How does an antibody grip a surface where exposed aromatic rings lie among positively charged arginines? Rings generally favor burial, while charges need water or a polar partner. This site on a bacterial RES domain-containing protein poses both problems to an antibody Fv.

Target: MTHEHLHVYEVRPRKDKRGVDLISDALPFGRLWYAGADAVANAIGYAEHRSRSHDAVIRVFDESSNVIETHEHKGDFKEW

Starting Fv: VH: QVQLQESGPGLVKPSETLSLTCTVSGFSVSDHDWHWVRQAPGKGLEWLGVIGHEGETNYNTPFTSRLTISVDTSKNQFSLKLSSVTAADTAVYYCARSYLLILDHWGQGTLVTVSS VL: EIVLTQSPDFQSVTPKEKVTITCRASQSIDKNLHWYQQKPDQSPKLLIKHADELESGIPSRFSGSGSGTDFTLTINSLEAEDAATYYCQQSESLPWTFGQGTKLEIK

Here is the predicted structure of the unmutated complex.
């Protein structure tokens, strides 16, 4: 129903092979995408920054939809 | 170099449909998210809606029954149609690109006057 | 919907002075707040993204700060070309919203 305090992100290879998609209900619309050698790292960094005040989990998938990385982020609440 | 340019009639009669096109150069319209923002004379900025690169649309609440945003990939354009216009719809209309949820490129704006 | 309230609405300022503009959000938006400059008869121009990241090509006299609900745009040494209207905008949730604007004029 609600993910008010936990943000869930997925990082998935694009079908067009140009990079990865970043997908989450924590995004206001659509999905983001990243290209280049640092695409996965940049997608993770964005998710951590955007959801910095929330607990978040970022799962990275391979082309067969297997999870190959899991990154956990604890929210920063000190300025609330 | 990314450039966005609005085009369309500058004068629209009340009750008719306001129709604008944004021509995109420098990027493919399929790769980014595309927004319409307007500004009534002497007033602030008002976000109208977005069409995402996967084709999904989201419209600001007052416009959900009147607004359509669409993409023409063959012309590298996206468009706005606003039906049943009144004088309150008189504004400068901007198209804009978002990348990583940031409105980083804006068109020059085009004034549309609804003449009653 | 997230309401952004700017302060002040209008400020007449002397060149070289420090200018501070505030934006308050009706609920937490983390750092998903961006600042735009709009000069008369021009389109908005991005200045600051994510509350405190200076956009490429923007003079270093501009800076931003804040997180959560309270945000500040600072111009450390105002120049004549900085006369414009400044808007904050949130990208936390749809609909995206702008503050009502702050107009700066040169004394």
């Amino acid at each position: 129903m609600t993910h008010e305090h936990l943000h869930v992100y997925e990082v998935r290879p694009r079908k067009d092979k140009r990079g990865v998609d970043l997908i989450s209900d924590a995004l206001p619309f659509g999905r983001l995408w990243y290209a280049g050698a640092d695409a996965v790292a940049n997608a993770i960094g964005y998710a951590e920054h955007r959801s910095r005040s929330h607990d978040a989990v970022i799962r990275v998938f391979d082309e067969s939809s297997n999870v190959i990385e899991t990154h956990e982020h604890k929210g920063d609440f000190k300025e609330w | 170099q990314v450039q966005l340019q609005e085009s369309g009639p500058g004068l629209v009669k009340p009750s008719e449909t306001l129709s604008l096109t944004c021509t995109v150069s420098g990027f493919s319209v399929s790769d980014h998210d595309w927004h319409w923002v307007r500004q009534a004379p002497g007033k602030g900025l008002e976000w109208l809606g977005v069409i995402g690169h996967e084709g999904e649309t989201n419209y600001n609440t007052p416009f959900t029954s009147r607004l359509t945003i669409s993409v023409d990939t063959s012309k590298n354009q996206f468009s706005l149609k606003l039906s049943s216009v009144t004088a309150a719809d008189t504004a400068v209309y901007y198209c804009a690109r978002s990348y990583l949820l940031i409105l980083d490129h804006w068109g020059q704006g085009t004034l549309v006057t609804v003449s009653s | 919907e997230i309401v952004l309230t700017q302060s002040p609405d209008f400020q007449s300022v002397t060149p070289k002075e420090k200018v501070t503009i505030t934006c308050r959000a009706s609920q937490s938006i983390d750092k998903n707040l961006h600042w735009y400059q709009q000069k008369p008869d021009q389109s908005p121009k991005l200045l600051i993204k994510h509350a405190d990241e200076l956009e490429s090509g923007i003079p270093s006299r501009f800076s931003g700060s804040g997180s959560g609900t309270d945000f500040t745009l600072t111009i450390n040494s105002l120049e004549a070309e900085d006369a414009a209207t400044y808007y904050c905008q949130q990208s936390e949730s749809l609909p995206w919203t702008f503050g009502q604007g702050t107009k700066l004029e040169i004394k």

All structures here are computed, and every effect on binding comes from calculation rather than experiment. Numbering is sequential along each chain, not by an antibody scheme. Binder residues are labelled heavy-chain or light-chain; other numbered residues are the target's. Each mutant is compared with the parent sequence, the best design so far.

## Mutant 1

Heavy-chain His53 touches Arg31 and Trp33, light-chain Asp30 hydrogen-bonds to Ser53, and light-chain Trp96 covers Pro28 and Phe29. What does heavy-chain H53Y with light-chain D30Y/W96Y do to affinity?

Prediction: Lowers it sharply. No reliable binding arrangement emerges, so the cause is unclear.

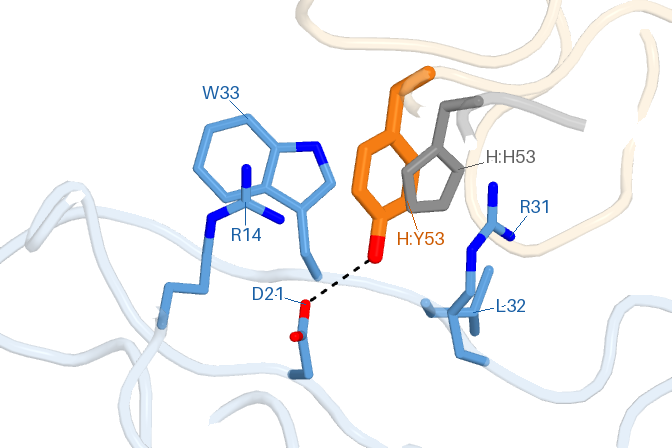
Heavy-chain H53Y near target Arg31 and Trp33, with the old side chain gray, the new orange and target residues blue. Throughout, dashed lines are the polar contacts of just the one model drawn; the text counts only contacts that most of the models share.

## Mutant 2

Heavy-chain Asn58 only grazes Phe29. Where does heavy-chain N58H belong: stronger binder, weaker binder or no change?

Prediction: Stronger binder, and the new parent sequence. The histidine rests against Phe29, and this ring contact probably outweighs a lost hydrogen bond from heavy-chain His53 to the Arg31 backbone.

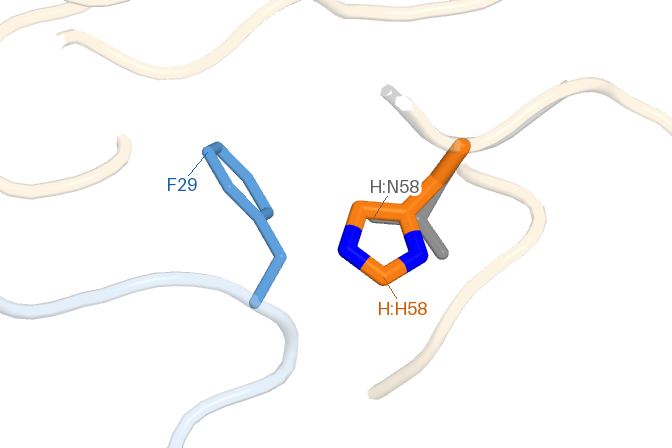
Heavy-chain N58H beside target Phe29.

## Mutant 3

Heavy-chain Leu100 touches Leu32 and Tyr34, light-chain Glu92 salt-bridges Arg50, and light-chain Ser93 skims Pro28. Would heavy-chain L100F with light-chain E92A/S93I make a stronger or weaker binder?

Prediction: Much weaker. The phenylalanine trades Leu32 for Tyr46, and the alanine keeps only a backbone hydrogen bond to Arg50. Losing the salt bridge plausibly contributes.

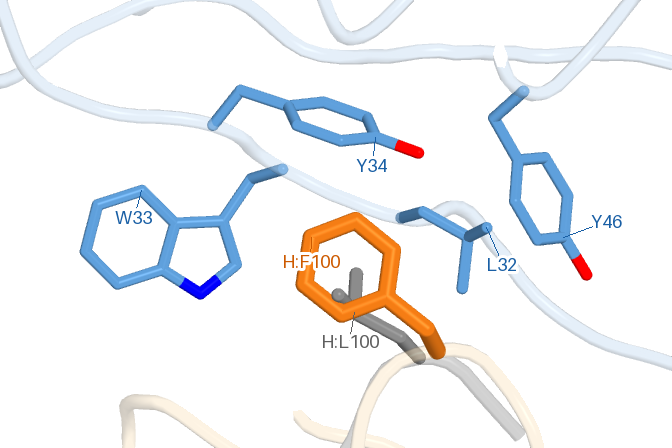
Heavy-chain L100F among target Leu32, Tyr34 and Tyr46.

## Mutant 4

Heavy-chain Ser98 brushes Phe29, light-chain Trp96 packs against it, and the light-chain Ser91 backbone hydrogen-bonds to Arg50. Is heavy-chain S98A with light-chain S91D/W96F affinity-enhancing, affinity-reducing or neutral?

Prediction: Affinity-reducing. The aspartate gains a salt bridge to Arg50, and the phenylalanine touches Pro28 and Phe29. However, heavy-chain His35 and Ala98 fall away from Phe29, which may cost more.

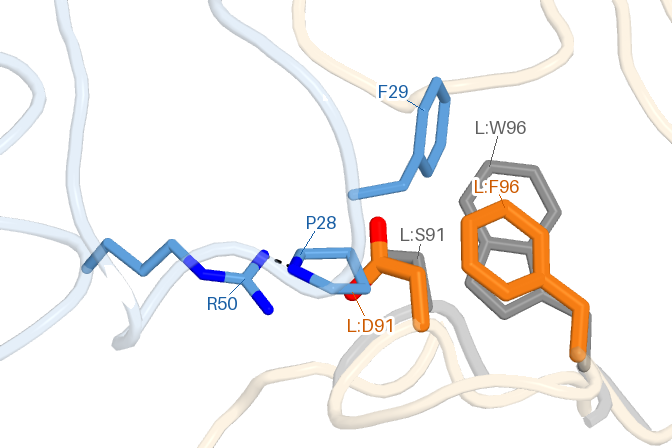
Light-chain S91D/W96F with target Pro28, Phe29 and Arg50.

## Mutant 5

Heavy-chain Leu100 lies against Leu32 and Tyr34, light-chain Asp30 bonds to Ser53, and light-chain Leu94 covers Pro28 and Phe29. Is heavy-chain L100N with light-chain D30E/L94V a good or bad idea for binding?

Prediction: Good; affinity rises, and all three replacements carry forward. The asparagine hydrogen-bonds to Tyr34 and, through its backbone, Tyr46. The longer glutamate reaches both Ser53 and His54, while the valine preserves the packing. The added hydrogen bonds likely help.

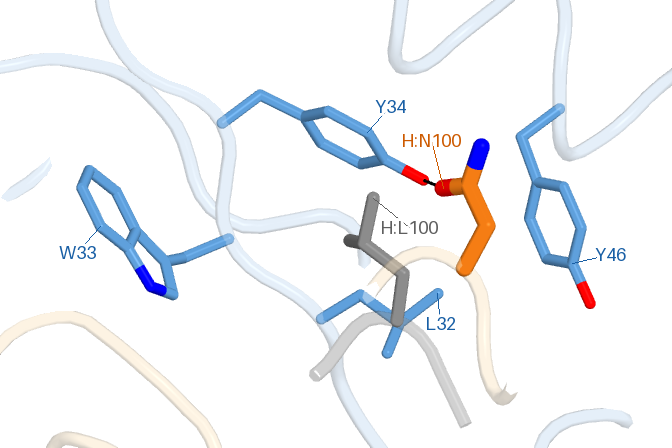
Heavy-chain L100N with target Tyr34 and Tyr46.

## Mutant 6

Heavy-chain Glu54 pairs with Arg31 near the like-charged Asp21, light-chain Lys31 touches Arg52, and light-chain Asn32 hydrogen-bonds to Arg50. What does heavy-chain E54D with light-chain K31Y/N32D do to affinity?

Prediction: Nothing meaningful, so the parent sequence stays. Both aspartates form salt bridges and the tyrosine adds Trp80, but light-chain Glu92 loses its backbone bond to Arg50. Gains and losses may cancel.

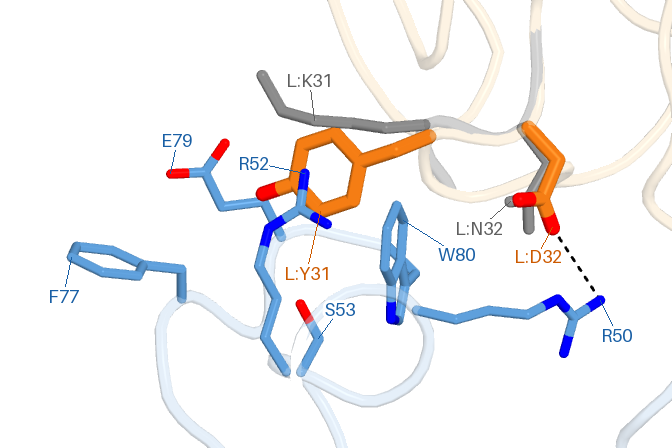
Light-chain K31Y/N32D near target Arg50, Arg52 and Trp80.

## Mutant 7

Heavy-chain Asp31 engages Arg14, Arg18 and Trp33, heavy-chain Tyr99 touches Tyr34, and heavy-chain Asn100 bonds to Tyr34 and Tyr46. How would you sort heavy-chain D31P/Y99W/N100F: stronger, weaker or unchanged?

Prediction: Far weaker, with no dependable model of the complex. Removing salt bridges and hydrogen bonds while adding bulk is a plausible cause.

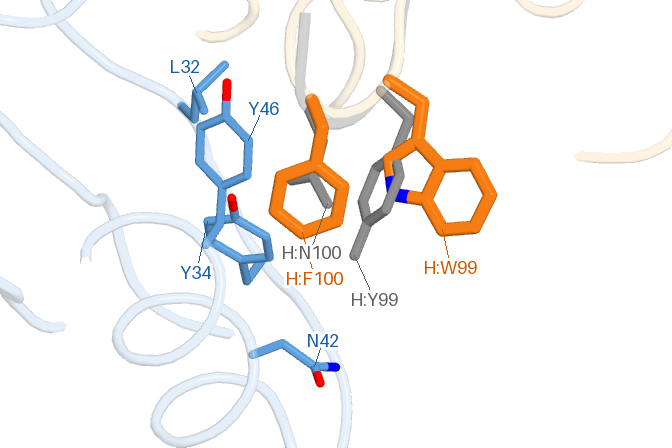
Heavy-chain Y99W/N100F laid onto the parent's pose, near target Tyr34 and Tyr46.

## Mutant 8

Light-chain Asn32 hydrogen-bonds to Arg50. Would light-chain N32D alone give a stronger or weaker binder?

Prediction: Much weaker, although a salt bridge to Arg50 forms. Perhaps stripping water from another carboxylate costs more than the pairing repays. The companion replacements in mutant 6 apparently offset this penalty.

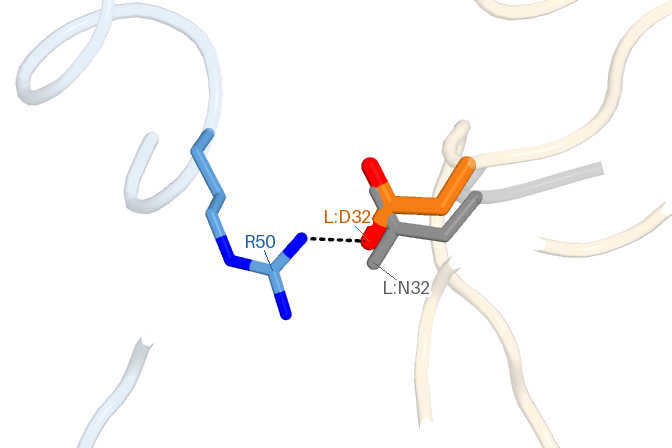
Light-chain N32D beside target Arg50.

## Mutant 9

Heavy-chain Ser30 hardly reaches Arg14, heavy-chain Asp33 skims Phe29, Arg31 and Leu32, and light-chain Lys31 touches Arg52. Is heavy-chain S30D/D33R with light-chain K31Y good or bad for binding?

Prediction: Good; affinity rises, giving a new parent sequence. The arginine lies against Phe29 and Trp33 and hydrogen-bonds to the Arg31 backbone. The tyrosine spans Arg52 and Trp80, while the aspartate stays peripheral. Broader coverage of the target's rings may explain the gain.

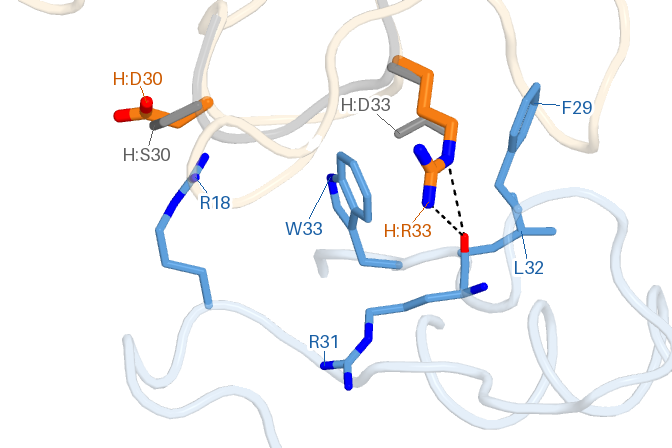
Heavy-chain S30D/D33R with target Arg18, Phe29, Arg31 and Trp33.

## Mutant 10

Heavy-chain His32 grazes Trp33, light-chain Asn32 bonds to Arg50, and light-chain Val94 covers Pro28 and Phe29. Does heavy-chain H32Y with light-chain N32D/V94W enhance, reduce or preserve affinity?

Prediction: Greatly reduces it. The tyrosine finds no lasting partner, the tryptophan touches only Phe29, and heavy-chain His35 and Trp47 lose that ring. Crowding is possible, but the aspartate, again paired with Arg50, could suffice.

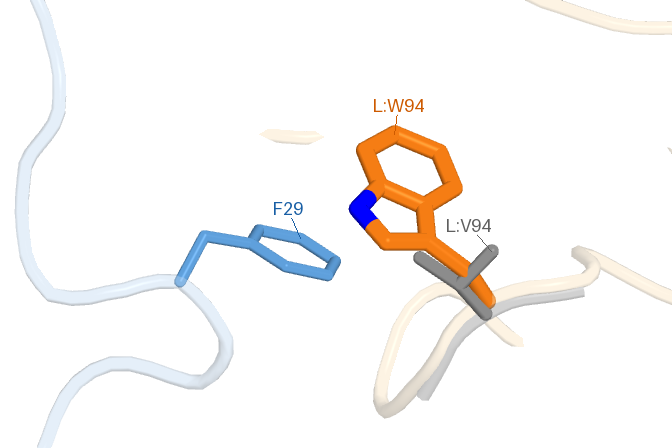
Light-chain V94W beside target Phe29, with the old binder laid onto the new pose.

## Mutant 11

Light-chain Ser91 now only brushes Pro28 and Arg50. What does light-chain S91T do to affinity?

Prediction: Affinity holds steady, and the serine stays. A backbone hydrogen bond to Arg50 appears, perhaps balanced by light-chain Glu30 and Ser67 losing Trp80.

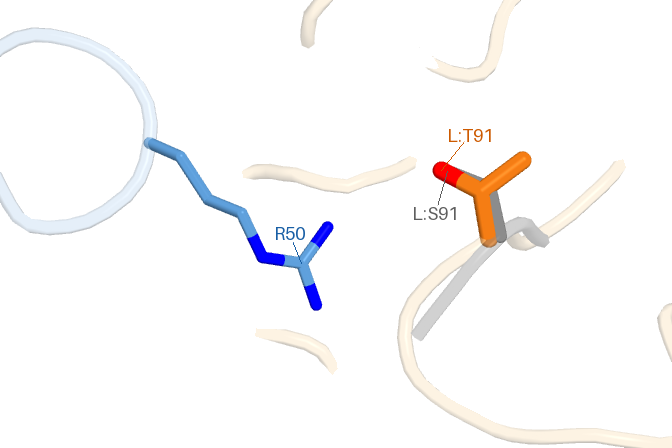
Light-chain S91T beside target Arg50.

## Mutant 12

Heavy-chain Arg33 engages Phe29, Arg31 and Trp33, heavy-chain His58 touches Phe29, and light-chain Tyr31 spans Arg52 and Trp80. Which bin fits heavy-chain R33K/H58D with light-chain Y31E: stronger, weaker or unchanged?

Prediction: Far weaker. The lysine trades Trp33 for Leu32, the aspartate puts a charge against Phe29, and the light chain loses its packing against Trp80. Poorer burial of these rings is a likely reason.

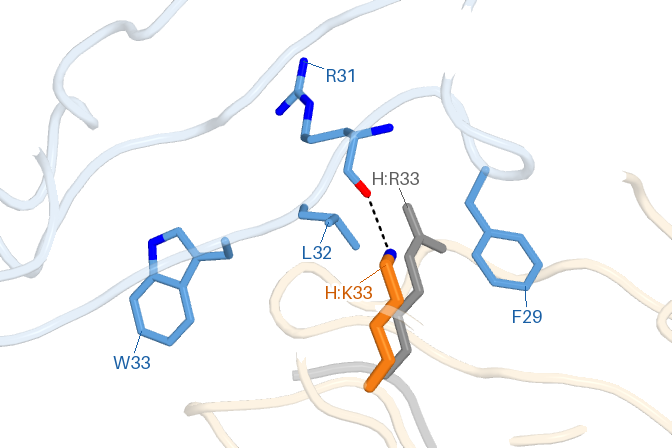
Heavy-chain R33K among target Phe29, Arg31, Leu32 and Trp33.

## Mutant 13

Heavy-chain Trp34 makes no persistent contact with the target. Would you call heavy-chain W34G a stronger or weaker binder?

Prediction: Stronger, and it carries forward. The contacts do not explain this: the glycine has no steady partner either, and heavy-chain Asp30 approaches the like-charged Asp16. Removing a normally buried tryptophan could also destabilize the fold.

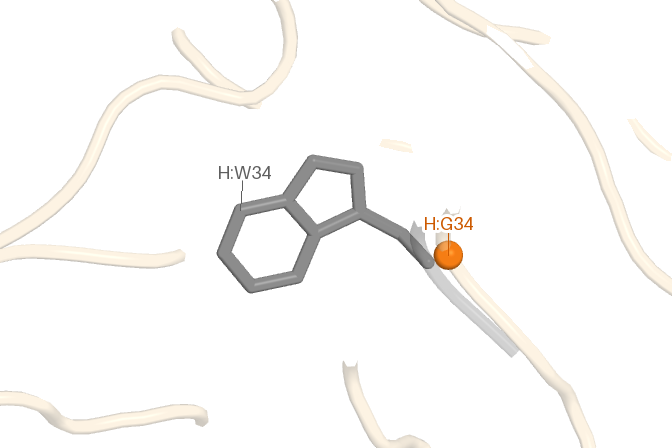
Heavy-chain W34G, with no target residue close enough to draw.

## Mutant 14

Heavy-chain Glu56 lacks a steady target partner, heavy-chain Asn100 bonds to Tyr34 and Tyr46, and light-chain Asn32 now grazes Arg50. Is heavy-chain E56I/N100W with light-chain N32Y a good or bad idea?

Prediction: Bad; binding drops steeply, and the Fv cannot be placed with confidence. The large rings may not fit where the asparagines sit.

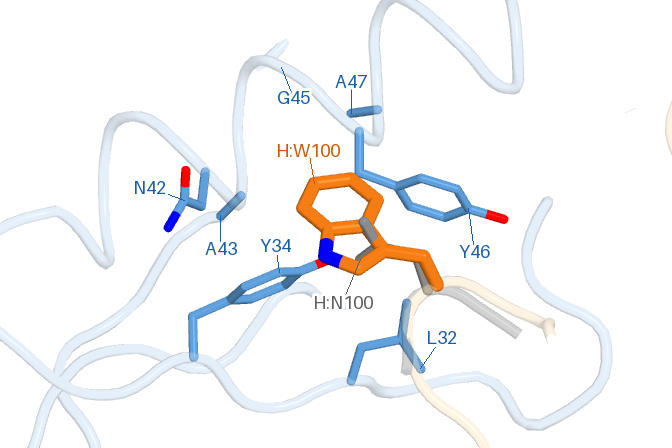
Heavy-chain N100W laid onto the parent's pose, near target Tyr34, Asn42 and Tyr46.

## Mutant 15

Light-chain His50 touches and hydrogen-bonds to His49. What does light-chain H50Y do to affinity?

Prediction: Nothing meaningful, so the histidine stays. The tyrosine still touches His49 but hydrogen-bonds to Tyr46, apparently an even exchange.

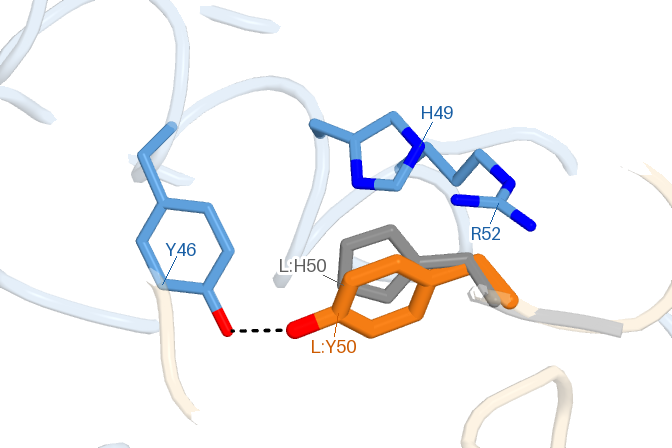
Light-chain H50Y with target Tyr46, His49 and Arg52.

## Mutant 16

Heavy-chain Leu101 nestles among Pro28, Phe29, Leu32, Tyr46 and Arg50. Light-chain Tyr31 spans Arg52 and Trp80, and light-chain Glu92 salt-bridges Arg50. Where does heavy-chain L101I with light-chain Y31W/E92K belong: stronger, weaker or unchanged?

Prediction: Weaker. The tryptophan adds Ser53 and Lys78, but the differently branched isoleucine loses Phe29 and Arg50, and the lysine forfeits the salt bridge. Those losses probably dominate.

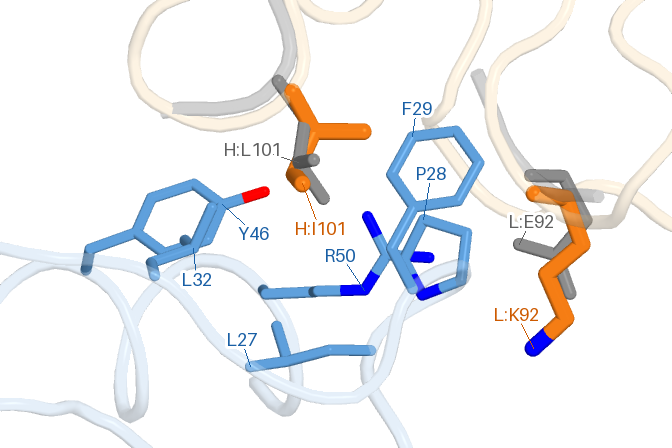
Heavy-chain L101I and light-chain E92K with target Pro28, Phe29, Tyr46 and Arg50.

## Mutant 17

Heavy-chain Asn100 bonds to Tyr34 and Tyr46, heavy-chain Ile102 has no lasting target contact, and light-chain Glu30 engages Ser53, His54 and Trp80. Would heavy-chain N100D/I102T with light-chain E30G bind more strongly or weakly?

Prediction: More weakly. The aspartate preserves the asparagine's contacts and the threonine adds none. The glycine loses all the glutamate's partners, a likely cause, though burying the new charge may also cost.

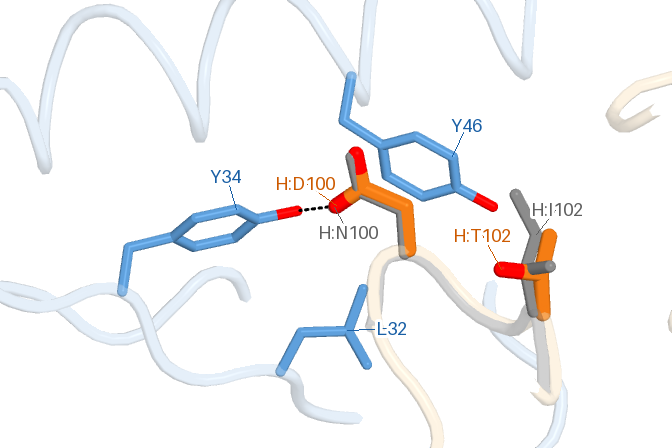
Heavy-chain N100D/I102T near target Leu32, Tyr34 and Tyr46.

## What this target wants

Mutant 13 is the best design, with a confidently modelled interface and far stronger predicted binding than the start. It carries heavy-chain S30D/D33R/W34G/N58H/L100N and light-chain D30E/K31Y/L94V.

Final Fv: VH: QVQLQESGPGLVKPSETLSLTCTVSGFSVDDHRGHWVRQAPGKGLEWLGVIGHEGETHYNTPFTSRLTISVDTSKNQFSLKLSSVTAADTAVYYCARSYNLILDHWGQGTLVTVSS VL: EIVLTQSPDFQSVTPKEKVTITCRASQSIEYNLHWYQQKPDQSPKLLIKHADELESGIPSRFSGSGSGTDFTLTINSLEAEDAATYYCQQSESVPWTFGQGTKLEIK

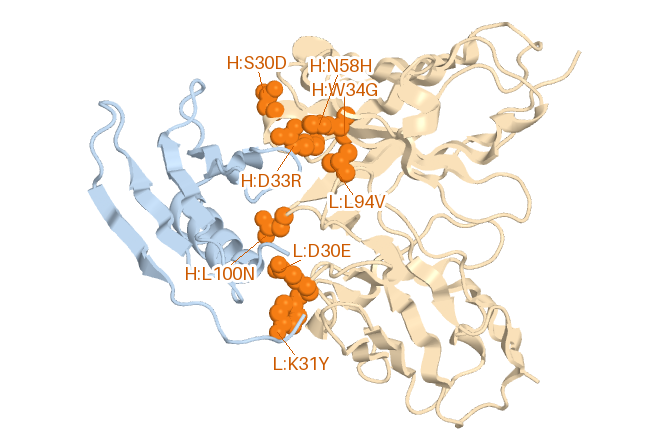
The final complex, with the target pale blue, the binder pale orange and changed side chains as orange spheres.

The predictions favor surrounding Phe29 with rings and hydrocarbon surface from heavy-chain Arg33, His35, Val50, His58 and Leu101 and light-chain Val94 and Trp96. They favor compact, polar heavy-chain Asn100 against Tyr34 and Tyr46, and aromatic light-chain Tyr31 against Arg52 and Trp80. Acids suit particular places: heavy-chain Asp31 by Arg14 and Arg18, light-chain Glu92 by Arg50, and light-chain Glu30 by Ser53 and His54. Only heavy-chain N58H and the unexplained W34G earn individual credit for predicted gains.

The predictions disfavor aspartate at light-chain position 32, despite its salt bridge. Less certainly, since these replacements come in groups, they disfavor large rings at heavy-chain position 100, isoleucine at heavy-chain position 101, and removing light-chain Glu30 or Glu92.